# Antibody Fv substitutions against the acetolactate synthase II small subunit

The target was the acetolactate synthase II small subunit from Gammaproteobacteria.

Target sequence: MRYQFEMTLRRAEGALVRVLGTTERRGFRPLTFEGAAGEDDDRWSLRMTVEGDRAASALQGQLAKLYDCLSVEVQPCR

Starting Fv, numbered sequentially along each chain: VH: QVQLVQSGAEVKKPGASVKVSCKASGYTFTLAGIHWVRQAPGQGLEWMGYIYIGSGDTKYNEKFKGKATMTSDTSASTAYMELSSLRSDDTAVYYCARDDFGSPKILEYWGQGTTVTVSS VL: DIVMTQSPSTLSASVGDRVTITCKASQSIDDNLAWYQQKPGKAPKLLISDASTLQSGVPSRFSGSGSGTEFTLTISSLQPDDFATYFCQQTDTTPLTFGQGTKLEIK

All structures and binding outcomes were computational predictions, and none was measured.

## Heavy K105Y

Heavy K105 in CDR-H3 only grazed target K65. With tyrosine there, the design outperformed the starting Fv in silico and became the best design so far. The ring rested against target K65, which also gained a hydrogen bond from the light T91 backbone. Exchanging a like charge for a packing surface probably helped.

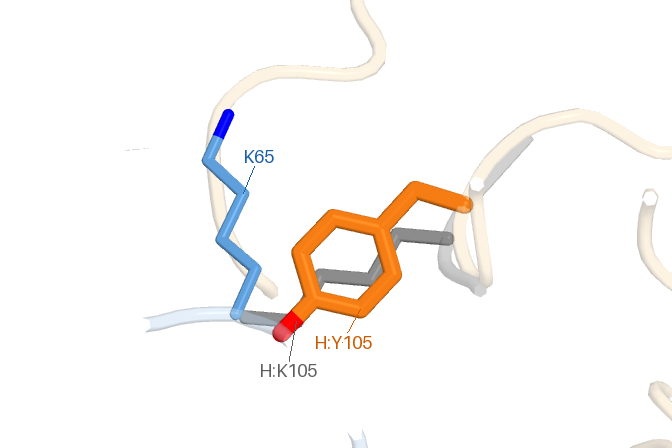
Heavy K105Y beside target K65, with the old side chain in gray, the new one in orange and the target in blue. In every panel, a dashed line is a polar contact in that particular model; the text goes by what most predictions agree on, which may be fewer bonds.

## Heavy S103D

Aspartate replaced heavy S103, a CDR-H3 residue hydrogen-bonded to target R25. This design outperformed the best design so far in silico and was carried forward. Heavy D103 formed a salt bridge with target K65, while light D92 lost its own bridge to that lysine. An added negative charge likely suited this basic patch.

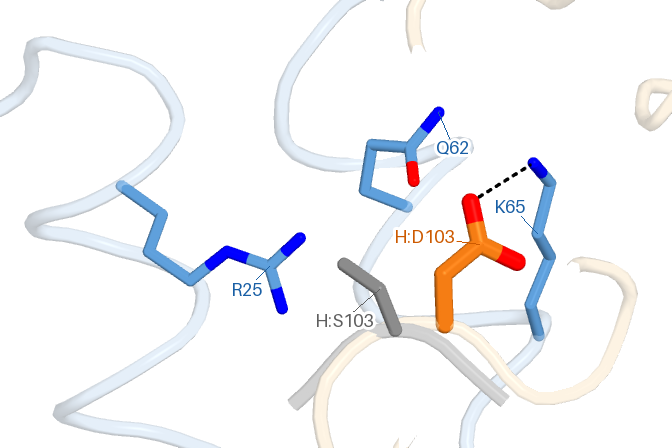
Heavy S103D with target R25, Q62 and K65.

## Heavy Y50D

Heavy Y50 in CDR-H2, which lay against target Y67, was changed to aspartate. The design underperformed in silico and was set aside. Heavy D50 hydrogen-bonded to target Y67, but the heavy L31 backbone lost its bond to target R18, and packing against target D68 and R10 was reduced. A short polar group apparently could not replace the ring's surface.

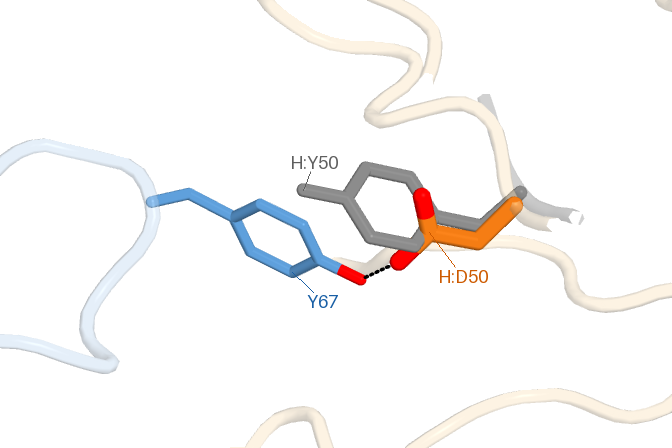
Heavy Y50D next to target Y67.

## Heavy G102L

Leucine was placed at heavy G102 in CDR-H3, which by then only brushed target T22, R25 and L66. In silico, the result outperformed the best design so far by a wide margin and took its place. Heavy L102 lay across target R18, G21 and R25, with a backbone hydrogen bond to target T22. It probably filled the space that target G21, lacking a side chain, left on the helix.

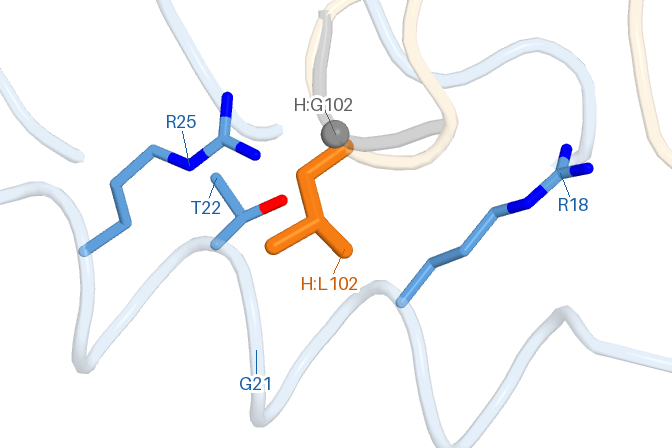
Heavy G102L with target R18, G21, T22 and R25.

## Heavy L102Y

The same leucine, covering target R18, G21 and R25, was next exchanged for tyrosine. Predicted performance was about level, so leucine stayed. Heavy Y102 kept the same packing partners and backbone bond, and light D50 gained a salt bridge with target R25. The site appeared to accept either aliphatic or aromatic bulk.

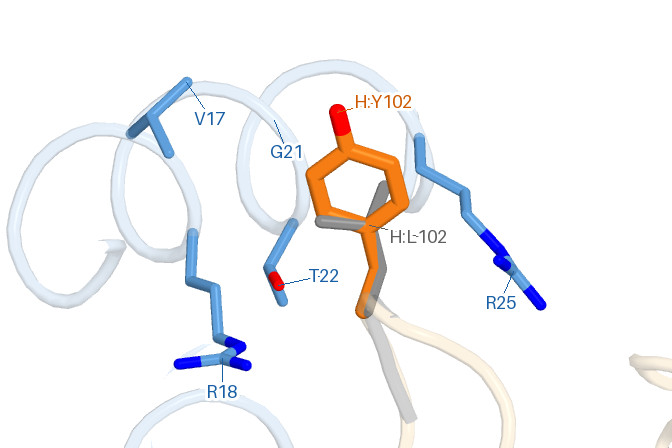
Heavy L102Y with target V17, R18, G21, T22 and R25.

## Heavy G33Y

Heavy G33 in CDR-H1, in marginal contact with target Y67, became tyrosine. This design underperformed severely in silico and was dropped. The ring met target Y67 and hydrogen-bonded to its backbone, but heavy Y52 lost its hold on target D68, and heavy L31 its backbone bond to target R18. The added bulk likely displaced these neighbors.

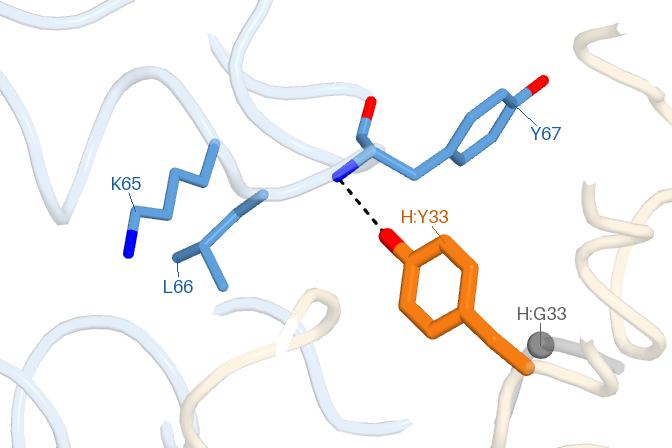
Heavy G33Y with target K65, L66 and Y67.

## Heavy L31Q/Y50R/Y52W

Before these substitutions, heavy L31 in CDR-H1 contacted target E13 and R18. In CDR-H2, heavy Y50 and Y52 leaned on target Y67, with heavy Y52 also bonded to target D68. The combination roughly matched the best design so far in silico and was not kept. Heavy Q31 made no stable contact, and heavy H35 lost its hydrogen bond to target Y67. Heavy R50 and W52 still pressed against that tyrosine, which may have sufficed, although opposing effects could have cancelled.

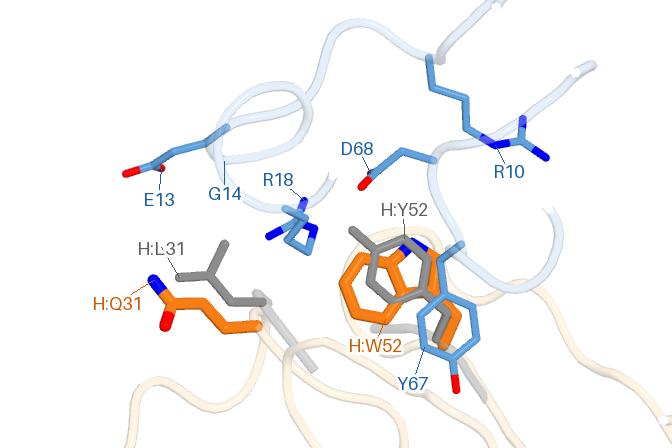
Heavy L31Q/Y52W with target R10, E13, G14, R18, Y67 and D68.

## Heavy P104F

Phenylalanine replaced heavy P104, which sat against target K65 and Y67 from CDR-H3. The design underperformed by a large margin in silico, and proline was retained. Heavy F104 reached target R18, L66 and Y67, and light D50 gained a bridge to target R25. However, heavy H35 lost its bond to target Y67, and heavy Y52 its packing with target D68. Proline's compact, rigid ring may have been needed to shape the loop.

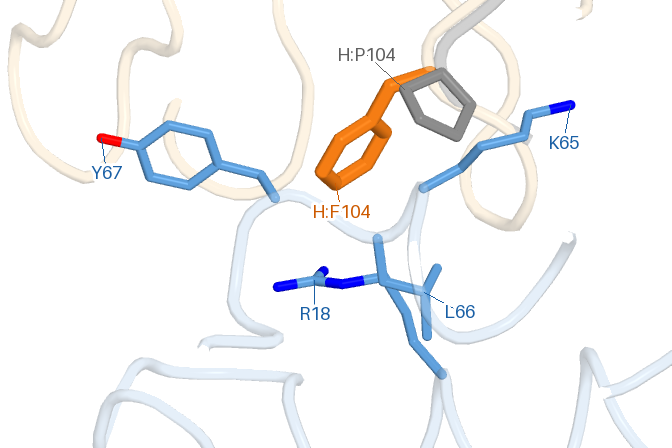
Heavy P104F with target R18, K65, L66 and Y67.

## Heavy G33V

Heavy G33, at the edge of target Y67, was changed to valine. In silico this design underperformed the best design so far, and glycine remained. Valine made packing contact with target Y67, but heavy D103 switched from target K65 to R25 and R26, and light D31 lost its bridge to target R54. Space here seemed limited, since valine was costly and the larger tyrosine more so.

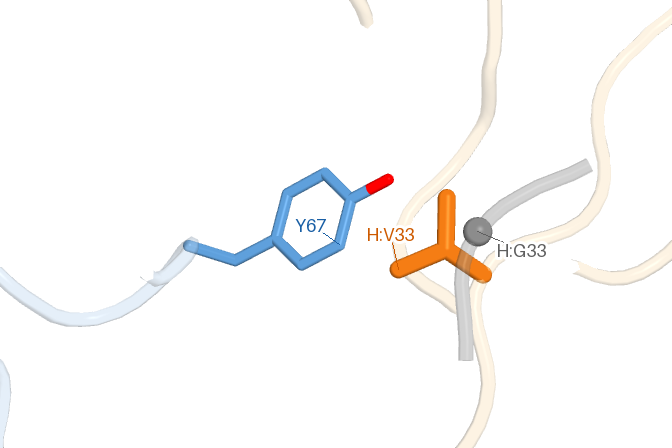
Heavy G33V beside target Y67.

## Light D31Y

Light D31 in CDR-L1 formed salt bridges with target R26 and R54 before its substitution by tyrosine. The computed outcome hardly moved, and aspartate was kept. Light Y31 lay along both arginines and hydrogen-bonded to target R54, while heavy D103 gained a bridge to target R26. These contacts plausibly offset the lost charge pairing.

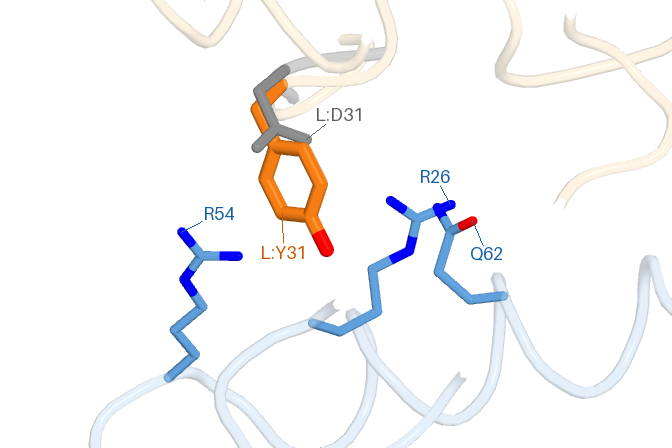
Light D31Y with target R26, R54 and Q62.

## Heavy L31R/H35Y/S55N

This design altered heavy L31, which contacted target E13 and R18, heavy H35 in CDR-H1, which hydrogen-bonded to target Y67, and heavy S55 in CDR-H2, which skimmed target R10. It greatly underperformed in silico and was discarded. Heavy R31 formed a salt bridge with target E13 but lost the backbone bond to target R18. Heavy Y35 and N55 made much the same contacts as their predecessors, while heavy D103 left target K65 for R25 and R26. Crowding near target Y67 was one possible cause, but no single substitution could be blamed.

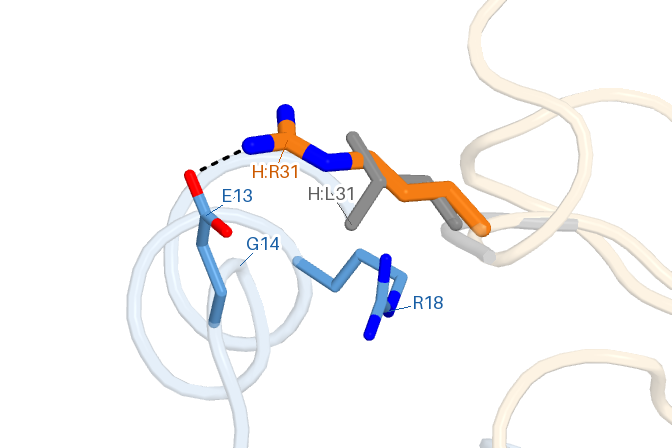
Heavy L31R with target E13, G14 and R18.

## Heavy S55Y/L102N/D103R

Heavy S55, close to target R10, was replaced together with heavy L102, which covered the helix around target G21, and heavy D103, which paired with target K65. The result underperformed the best design so far sharply in silico and was not adopted. Heavy Y55 contacted target R10, A12, Y67 and D68, but heavy N102 gave up the helix packing and heavy R103 brought positive charge near target R25. Heavy L31 and Y52 also lost contacts. Repulsion and lost packing were plausible causes, though their effects were not separated.

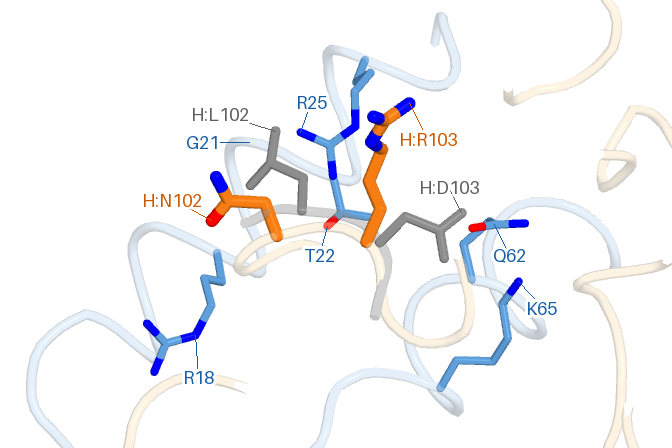
Heavy L102N/D103R with target R18, G21, T22, R25, Q62 and K65.

## Heavy F101Y

Tyrosine took the place of heavy F101 in CDR-H3, which nestled against target V17 and R18 and bonded to the latter through its backbone. The design neither outperformed nor underperformed in silico, so phenylalanine stayed. Heavy Y101 retained only the packing with target R18. The contacts did not explain why these losses were tolerated.

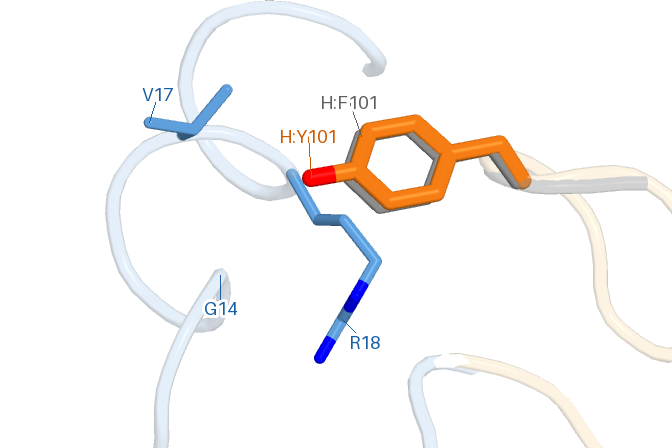
Heavy F101Y with target G14, V17 and R18.

## Heavy A32Y/S55K and light D92K

Heavy A32 in CDR-H1, heavy S55 in CDR-H2 and light D92 in CDR-L3 had only glancing contact with target R18, R10 and K65, respectively. Substituted together, they gave a design that outperformed the best design so far in silico, and all were kept. Heavy K55 stretched along target R10 and A12 and hydrogen-bonded to the target R11 backbone, while heavy D103 added packing with target K65. Heavy Y32 and light K92 scarcely reached the target. The new loop contacts may have contributed, but no substitution was tested alone.

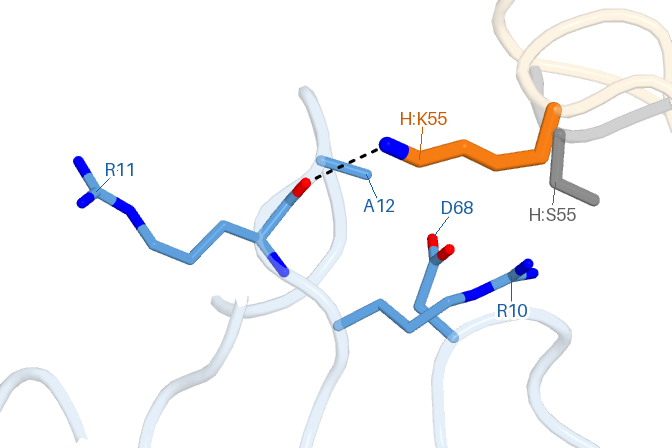
Heavy S55K with target R10, R11, A12 and D68.

## Heavy Y50L

Heavy Y50, still resting on target Y67, was changed to leucine. The two designs performed comparably in silico, and tyrosine was retained. Heavy L50 preserved the packing, as arginine had and aspartate had not, suggesting that nonpolar surface mattered more here than aromaticity.

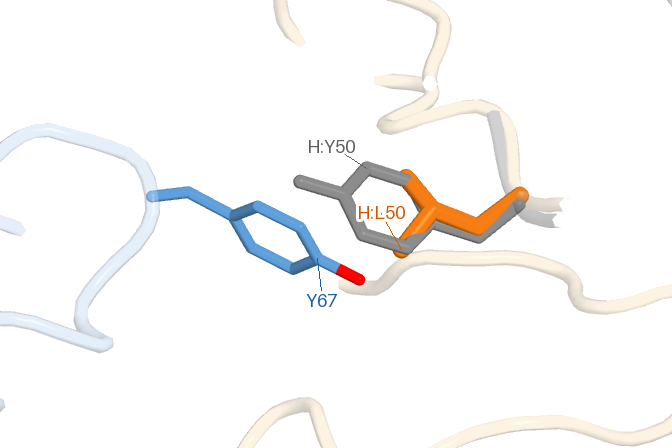
Heavy Y50L beside target Y67.

## Heavy A32Y/S55K/G102L/S103D/K105Y and light D92K

The best design overall carried these substitutions. It far outperformed the starting Fv in silico, and its interface was predicted with confidence.

Final Fv: VH: QVQLVQSGAEVKKPGASVKVSCKASGYTFTLYGIHWVRQAPGQGLEWMGYIYIGKGDTKYNEKFKGKATMTSDTSASTAYMELSSLRSDDTAVYYCARDDFLDPYILEYWGQGTTVTVSS VL: DIVMTQSPSTLSASVGDRVTITCKASQSIDDNLAWYQQKPGKAPKLLISDASTLQSGVPSRFSGSGSGTEFTLTISSLQPDDFATYFCQQTKTTPLTFGQGTKLEIK

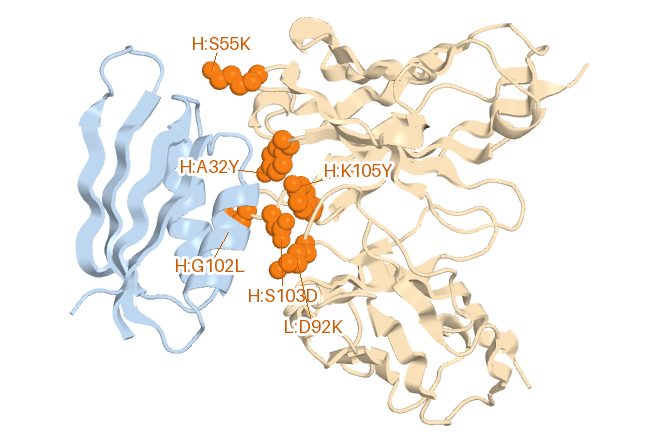
The final complex, with the target in pale blue, the binder in pale orange and side chains that differ from the start as orange spheres.

The predictions favored a binder whose CDR-H3 covered the target's basic helices. The clearest preference was for leucine or tyrosine at heavy 102, over target R18, G21 and R25. Near target K65, they favored aspartate at heavy 103, proline at heavy 104 and tyrosine at heavy 105. Around target Y67, they favored glycine at heavy 33 and a side chain large enough to pack at heavy 50, alongside an aromatic heavy 52 and the unvaried heavy D99. Acidic residues at heavy 57 and 100 and light 31 and 50 paired with target arginines, although tyrosine served about as well at light 31. Lysine at heavy 55 was supported only as part of a combination.

The predictions disfavored added bulk at heavy 33 or 104 and aspartate at heavy 50, even when these made new contacts, probably because neighboring contacts suffered. Asparagine at heavy 102, arginine at heavy 31 or 103 and tyrosine at heavy 35 also warranted caution, though that evidence came only from combined substitutions.